# Design review: a minibinder against Clavibacter uridine kinase

The target was uridine kinase from Clavibacter, possibly a single domain of it, and the binder was a 63-residue helical miniprotein.

Target sequence: MPLYRASRAEVLASLADEFLHNYGRGRAFLAVDGGPLADPVAFAHDLAGVLRADGRGAYVARAADFVPDGGAVDADALRDGLVRPFRRAGGDVALRPGGDPVTDVPADAVLIVAGDALQAPELRGLWNAVVYLLLPDEPLATSGGDAGSSAQEAHARYIRQVNPRRAATMIVDVTDPELPRRVFADSC

Starting binder sequence: QELSEEEKRQLVWIYFIRLYRENDGNVSDEDIEELWQKYGPGSSPEAKEKFKSYVKRFLERRR

Here is the predicted structure of the unmutated complex.
């Protein structure tokens, strides 16, 4: 086969297949962990689309919907309001507080939760796997100068405290969102 | 347009995953060698060993 740069579709398909290899039985929980500039919600929707095209029930929830008034994600709210109901559900489950429930959720459905700081210690037990969306040239707010947004500063603090790249199951460089690139943990 | 070593490694991994799926998990050491020869030419021997290490870990996680 001729060598060519892998397409977005090929990268997403390989991530989905790798995830299902490890967690293909029963309900499964995948985090798409990315800062405000990485657009984890859009990535999660595309990944869900690949899973659905492969015949697998896939559902996207936003971690931000379980955060009161702009604070950090509340692990108890996310677990009790989304993860536990989805794990137990043989039927209907709401993907956000006050939302219309989704129906006919299959027994082997995948829940994808997208947002920032999803590998915080209080959240680690919720996921079977994590895709970390890497922006290697993202400015970190520790260098001074013009203030970044509050969300960007919170993300920078998360990077320093948790080092989410190290712990993630899969790392994807999204510098060019149309050409995501898998990063292997043992790469220099 | 030439591929970087990282892009070649991504490609060989994608085709390994595809081969594994297409063959219902039946992938031999010779199949893995052929993938590397096709998609990894010009890469260091260290890169090949890293690829094989990922393949081994993937296969050990069979559900």
């Amino acid at each position: 086969m001729p060598l060519y740069r892998a397409s977005r579709a090929e990268v997403l398909a390989s991530l989905a297949d790798e995830f299902l290899h490890n967690y293909g039985r029963g309900r499964a929980f995948l985090a798409v962990d990315g800062g405000p500039l990485a657009d984890p919600v859009a990535f999660a929707h595309d990944l869900a689309g690949v899973l659905r095209a492969d015949g697998r029930g896939a559902y996207v929830a936003r971690a931000a919907d379980f955060v009161p008034d702009g604070g950090a994600v509340d692990a108890d709210a996310l677990r009790d309001g989304l993860v536990r109901p989805f794990r137990r559900a043989g039927g209907d489950v709401a993907l956000r507080p006050g939302g219309d429930p989704v129906t006919d959720v299959p027994a082997d459905a995948v829940l994808i939760v997208a947002g920032d700081a999803l590998q915080a210690p209080e959240l680690r037990g919720l996921w079977n796997a994590v895709v970390y969306l890497l922006l290697p040239d993202e400015p970190l707010a520790t260098s001074g100068g013009d203030a970044g947004s509050s969300a960007q500063e919170a993300h920078a603090r998360y990077i320093r405290q948790v080092n989410p790249r190290r712990a993630a199951t899969m790392i994807v460089d999204v510098t060019d969102p149309e050409l995501p690139r898998r990063v292997f943990a043992d790469s220099c | 347009q030439e591929l970087s070593e990282e892009e070649k490694r991504q490609l060989v991994w994608i085709y390994f995953i595809r081969l594994y799926r297409e063959n219902d998990g039946n992938v031999s050491d010779e199949d893995i060698e052929e993938l590397w020869q096709k998609y990894g030419p010009g890469s260091s021997p260290e890169a090949k060993e890293k690829f094989k290490s990922y393949v081994k870990r993937f296969l050990e996680r069979r559900r």

The site comprised the target's N-terminal loop (Met1 to Ala6), the following helix (Glu10 to Asn22) and a C-terminal loop (Arg181 to Asp186). The starting binder met it mainly through helices 1 and 3. All structures and changes in binding were computed, not measured.

Each trial was built on and compared with the reference, the leading design at that point. Residues belong to the binder unless marked as the target's.

## Trial 1: I14L

The predicted effect of I14L was strongly unfavorable for binding. Ile14, on helix 1, had rested against target Glu10, Val11 and Ser14, whereas the variant could not be placed reliably. Leucine is just as large and hydrophobic but branches farther from the backbone, suggesting that shape mattered here. The starting design remained the reference.

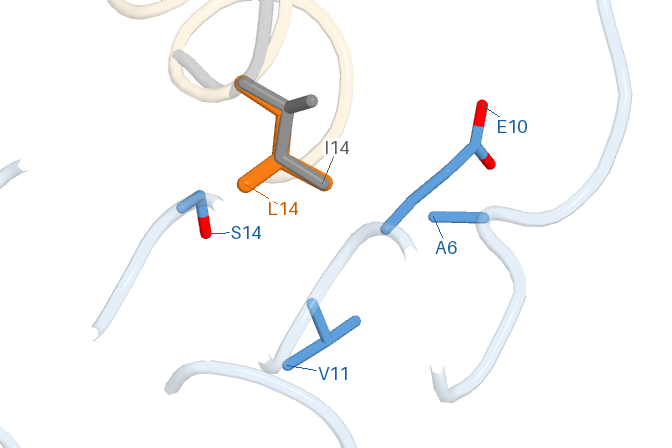
I14L overlaid on the earlier pose near target Glu10, Val11 and Ser14, with the old side chain gray, the new one orange and target residues blue. Dashes in these pictures mark polar contacts in a single prediction; a bond that most other predictions lack is treated as absent in the text.

## Trial 2: R21L

For the binder carrying R21L, predicted association was heavily disfavored relative to the reference. Arg21, on helix 1, had formed salt bridges with target Asp17 and Asp54. Leucine offers these carboxylates no charged partner, which may explain why no dependable complex emerged. The mutation was dropped.

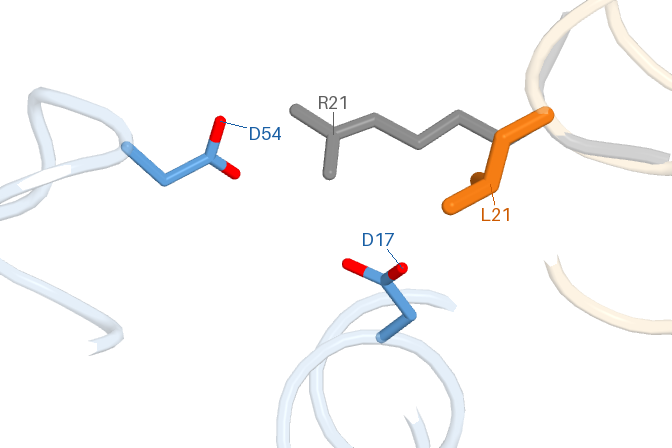
R21L overlaid on the earlier pose beside target Asp17 and Asp54.

## Trial 3: R21A and Y39W

With R21A and Y39W, the binder was predicted to bind much less readily. Alanine again removed the charge facing target Asp17 and Asp54, while tryptophan enlarged the helix 2 residue that had touched target Leu3. The binding geometry became uncertain. The lost charge would fit trial 2, but the tryptophan's share was unresolved. Neither was kept.

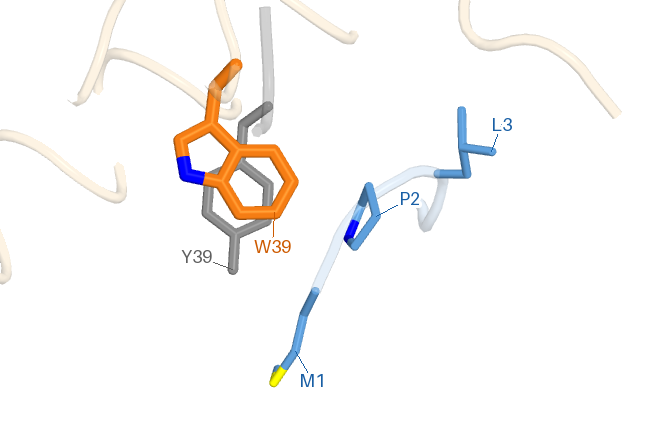
Y39W near target Met1, Pro2 and Leu3.

## Trial 4: L11F and I14A

The computed effect of L11F with I14A was very unfavorable. On helix 1, Leu11 had lain against target Leu3 and Ala6, and Ile14 against the target helix. No convincing arrangement was found for the variant. Phenylalanine may have crowded the target's loop, alanine may have left a gap, or both. The pair was discarded.

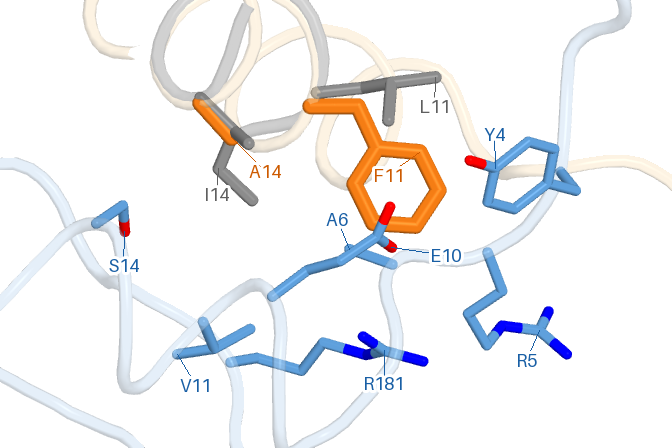
L11F and I14A overlaid on the earlier pose near target Tyr4, Ala6, Glu10, Val11 and Ser14.

## Trial 5: Y39F

For the binder carrying Y39F, predicted association was about on par with the reference. Tyr39 had touched target Leu3, but Phe39, lacking the hydroxyl, made no persistent target contact. This helix 2 contact therefore appeared to contribute little. The reference kept Tyr39.

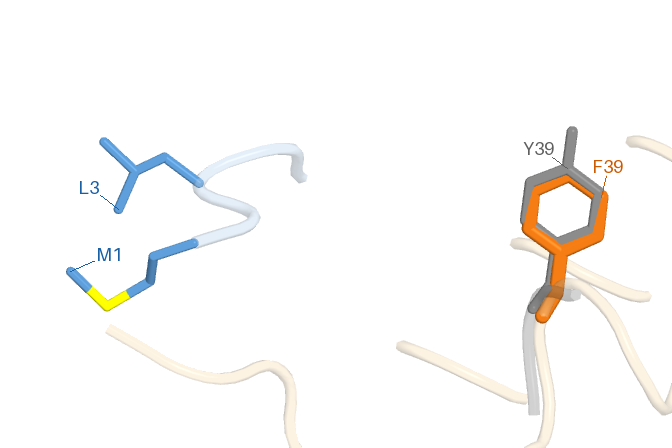
Y39F beside target Met1 and Leu3.

## Trial 6: R9P and Y15H

Given R9P and Y15H, the binder was expected to bind far less readily. Arg9 had leaned on target Phe184 and paired with target Asp186, and Tyr15 had hydrogen-bonded to target Tyr4. The variant had no well-defined placement. Proline lacks a backbone NH and could have distorted helix 1, though the shorter histidine might also have contributed. Both were dropped.

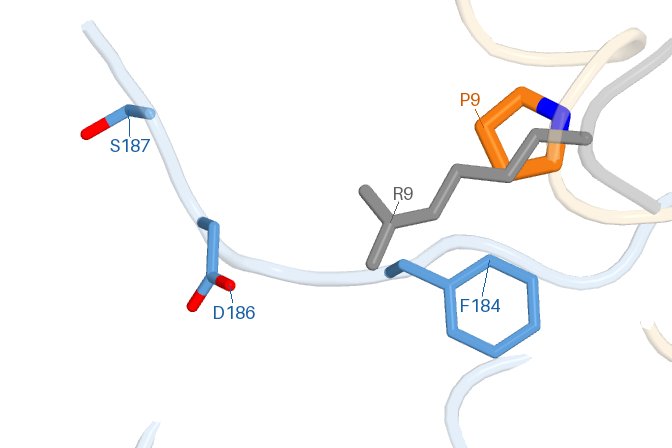
R9P near target Phe184, Asp186 and Ser187.

## Trial 7: R18Y

The modelled effect of R18Y was strongly unfavorable. Arg18, on helix 1, had formed a salt bridge with target Glu10, whereas the neutral tyrosine found no lasting partner. Ile14 also lost target Val11 and Ser14, and Lys50 lost its hydrogen bond to the target Asp186 backbone, although Gln10 gained target Val11. The salt bridge may thus have helped seat the whole helix. Arg18 stayed.

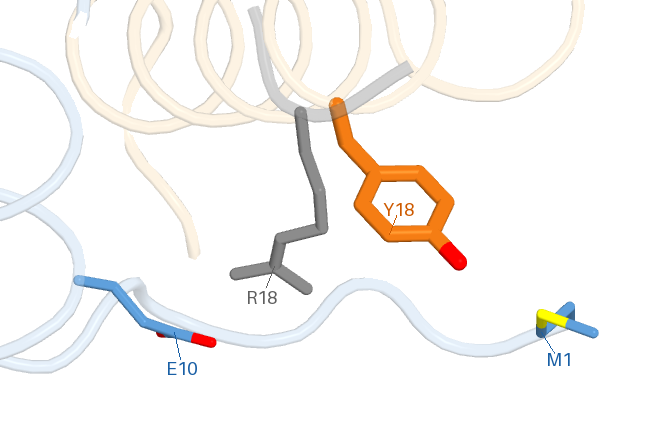
R18Y near target Met1 and Glu10.

## Trial 8: E7D and Q10F

For the binder carrying E7D and Q10F, computed association fell far below the reference. On helix 1, Glu7 had formed salt bridges with target Arg5 and Arg181, while Gln10 had touched target Arg181 and hydrogen-bonded to the target Arg182 backbone. Aspartate shortened the acid, and phenylalanine replaced a polar amide with a bulky ring. The complex was too uncertain to assign the loss to either, and the pair was rejected.

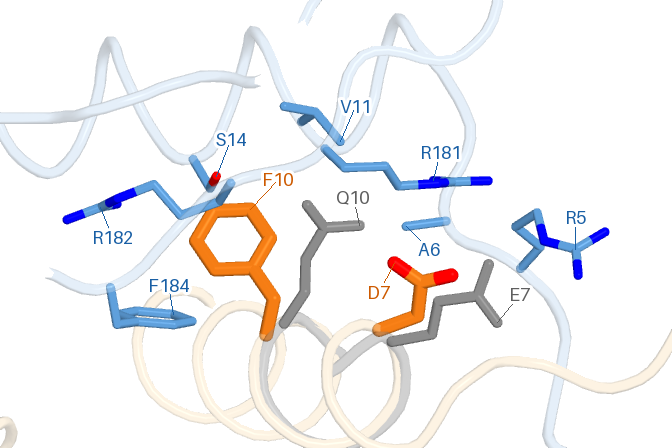
E7D and Q10F overlaid on the earlier pose near target Arg5, Arg181, Arg182 and Phe184.

## Trial 9: R18K and Y54A

With R18K and Y54A, the binder was predicted to bind less readily. Lys18 kept the positive charge but did not maintain the salt bridge to target Glu10. On helix 3, Ala54 lost the tyrosine's contact with target Phe184 and its hydrogen bond to the target Ala185 backbone. A new salt bridge from Arg57 to target Asp186 apparently did not compensate. The two effects could not be separated, and neither mutation was retained.

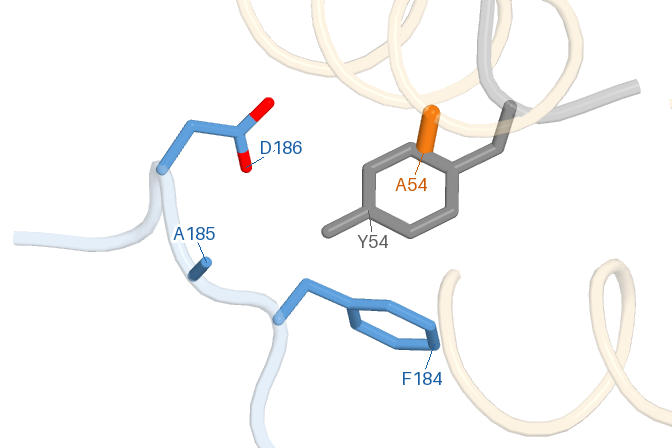
Y54A beside target Phe184, Ala185 and Asp186.

## Trial 10: E7D

The predicted effect of E7D alone was favorable. Asp7 preserved the salt bridges to target Arg5 and Arg181. Elsewhere, Trp13 gained packing against target Glu18, Lys50 traded its backbone hydrogen bond at target Asp186 for a salt bridge, and Tyr15 lost its hydrogen bond to target Tyr4.

The shorter acid may have let the binder settle differently, though its own contacts did not explain the gain. The result also pointed to Q10F as the likely liability in trial 8. This variant became the reference.

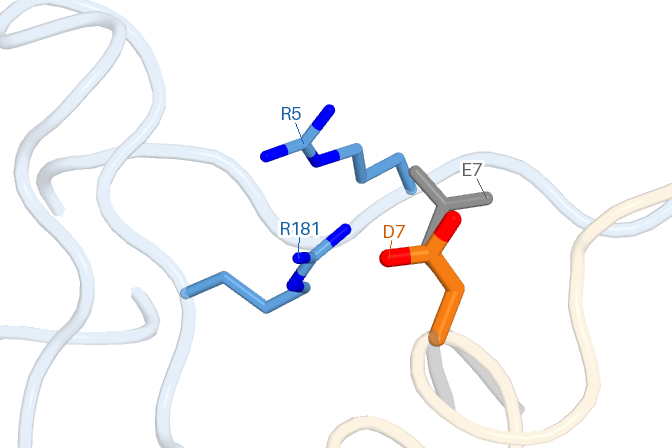
E7D with target Arg5 and Arg181.

## Trial 11: F58L

For the binder carrying F58L, predicted association was strongly disfavored. Phe58, on helix 3, had contacted target Glu18 and His21, with a backbone hydrogen bond to the latter. Leu58 retained only target Glu18.

Trp13's hydrogen bond to target Glu18, Lys50's salt bridge and Arg61's contact with target Asn22 also disappeared, despite gains by Leu11 and Tyr15 at target Tyr4 and by Arg62 at target His21. An aromatic ring probably supported this end of the interface better. Phe58 stayed.

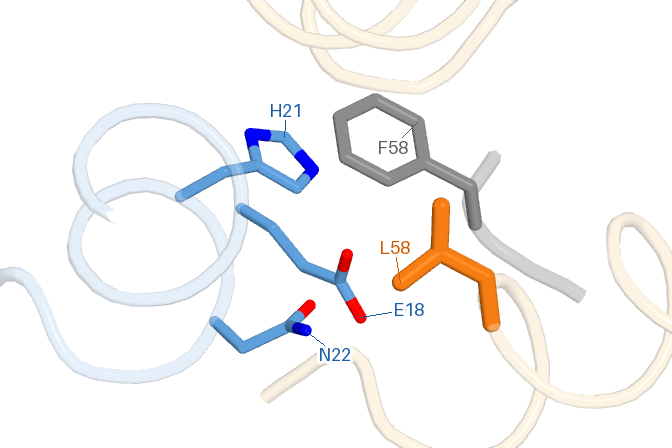
F58L near target Glu18, His21 and Asn22.

## Trial 12: R9M and R21K

With R9M and R21K, the binder was expected to bind more readily. Met9 kept the contact with target Phe184 but gave up the salt bridge to target Asp186. Lys21 preserved the salt bridges to target Asp17 and Asp54, which leucine and alanine could not have formed.

Gln10 gained target Ala6, Leu11 and Tyr15 engaged target Tyr4, and Ile14 lost target Ser14. Methionine suits an aromatic neighbor and lysine an acidic patch, but neither could be credited alone. Both entered the reference.

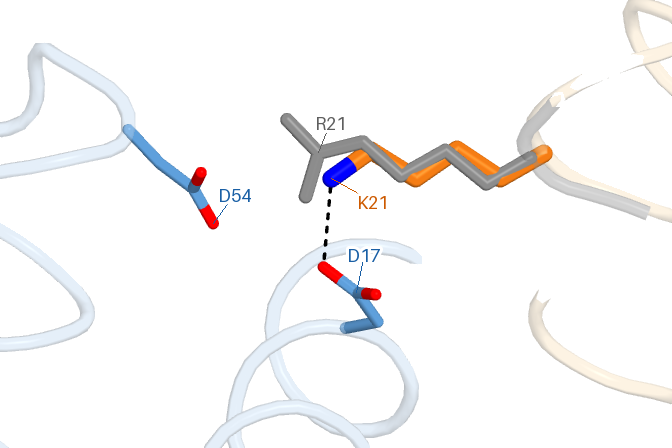
R21K beside target Asp17 and Asp54.

## Trial 13: Y15F and R62S

The computed effect of Y15F with R62S was roughly neutral. Phe15 still lay against target Tyr4 but could not hydrogen-bond to it. In the binder's tail, Arg62 had touched target His21 and hydrogen-bonded to its backbone, whereas Ser62 only grazed it. Neither hydrogen bond seemed essential. The reference was unchanged.

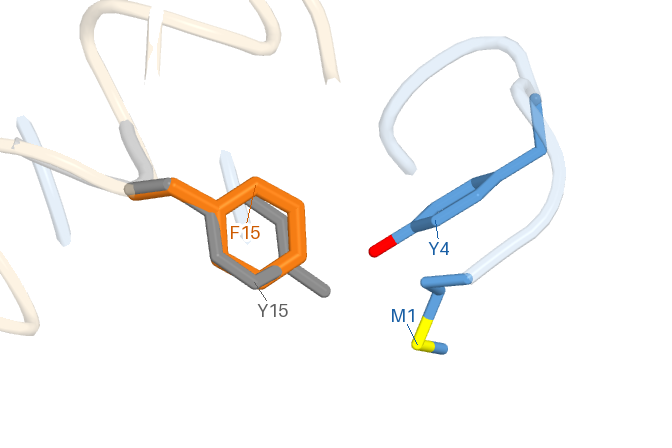
Y15F near target Met1 and Tyr4.

## Trial 14: I17Q and F58Y

For the binder carrying I17Q and F58Y, predicted association was favored over the reference. Ile17, on helix 1, had merely touched target Asp17. Gln17 hydrogen-bonded to that residue and to both the side chain and backbone of target Ser14. Tyr58 kept the interactions with target His21 and exchanged packing against target Glu18 for a hydrogen bond to target Asp17.

Nearby, Ile14 regained target Ser14, Gln10 shifted from target Ala6 and Arg181 to target Val11, and Trp13 lost its packing against target Glu18. Both mutations supplied donors to a polar surface, a plausible shared reason for the gain. Both were carried forward.

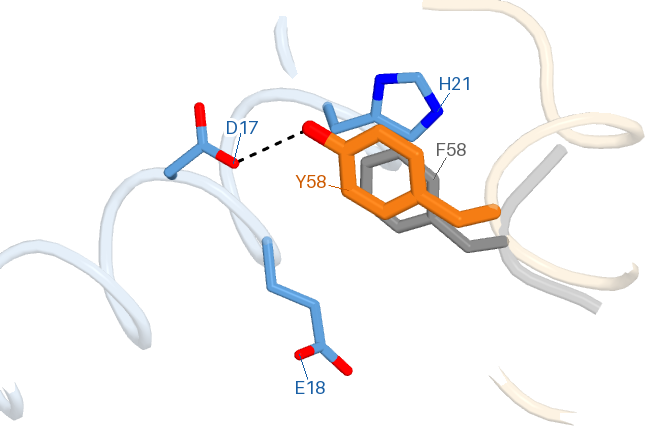
F58Y with target Asp17, Glu18 and His21.

## Trial 15: Q17K

With Q17K, the binder was predicted to bind far less readily. Gln17 had hydrogen-bonded to target Ser14 and Asp17, and the lysine variant yielded no reliable complex despite the acidic surroundings. Since isoleucine had been tolerated earlier, lost hydrogen bonds seemed an incomplete explanation; lysine's length or charge may have fitted poorly. Gln17 stayed.

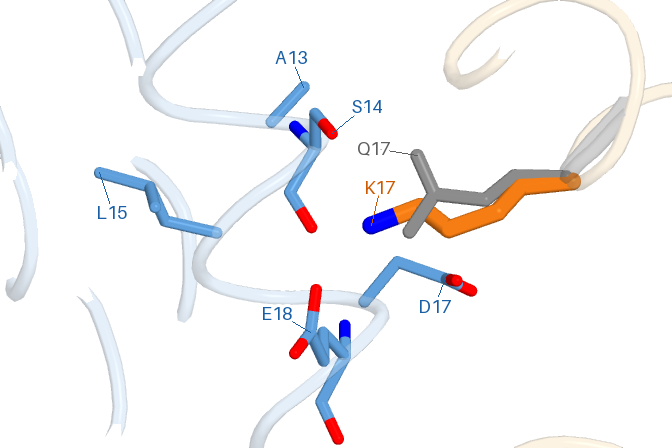
Q17K overlaid on the earlier pose near target Ser14, Asp17 and Glu18.

## Trial 16: D7V and R57P

The predicted effect of D7V with R57P was strongly unfavorable. Valine removed the acid paired with target Arg5 and Arg181. Arg57 had no consistent target contact, but proline could have disrupted helix 3. Either might explain why the variant could not be positioned with confidence. Both were dropped.

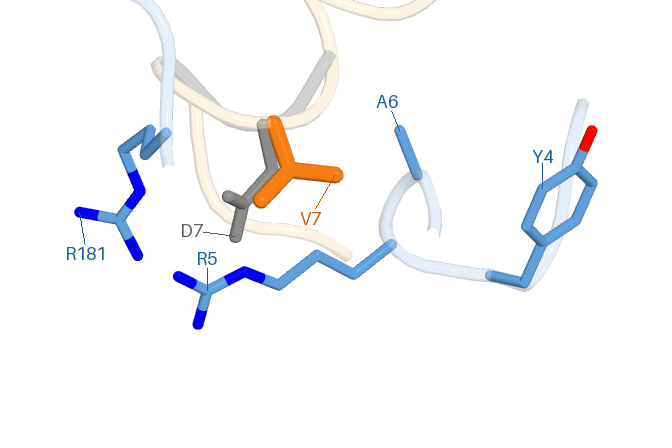
D7V overlaid on the earlier pose near target Arg5 and Arg181.

## The final design

The best design overall came from trial 14 and carried E7D, R9M, I17Q, R21K and F58Y. It was predicted to bind far better than the starting design, with a confidently modelled interface.

Final binder sequence: QELSEEDKMQLVWIYFQRLYKENDGNVSDEDIEELWQKYGPGSSPEAKEKFKSYVKRYLERRR

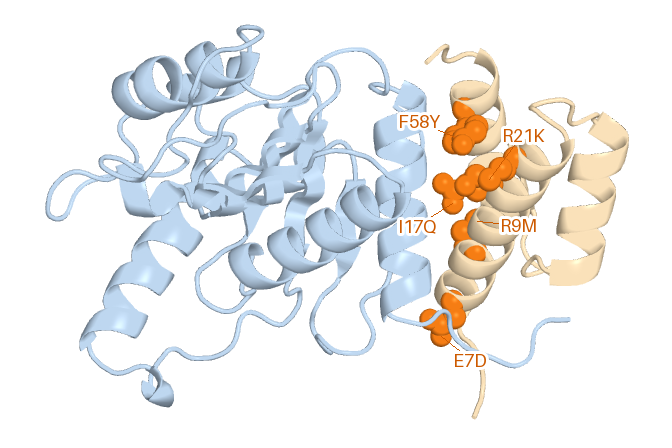
The final complex, with the target pale blue, the binder pale orange and side chains that differ from the start as orange spheres.

## What this target wants from a binder

Along helix 1, the predictions favored an acid at position 7, preferably aspartate, facing target Arg5 and Arg181. They also favored isoleucine at 14 against the target helix and arginine at 18 opposite target Glu10. Position 21 did best with a positive charge, although Lys21 was no longer among the final model's contacts.

Gln17 and Tyr58 were favored together as hydrogen-bond donors around target Ser14 and Asp17, with the ring at 58 against target His21. Met9, Trp13, Lys50 and Tyr54 surrounded target Phe184, Gln10 bonded to the target Arg182 backbone, and Leu11 met the target's N-terminal loop, though their individual contributions were not isolated. The hydroxyls at 15 and 39 and the arginine at 62 appeared dispensable.

The predictions argued against leucine at 14, 21 or 58, lysine at 17, tyrosine at 18 and probably phenylalanine at 10. Helical prolines also warranted caution, although they were tested only alongside other mutations.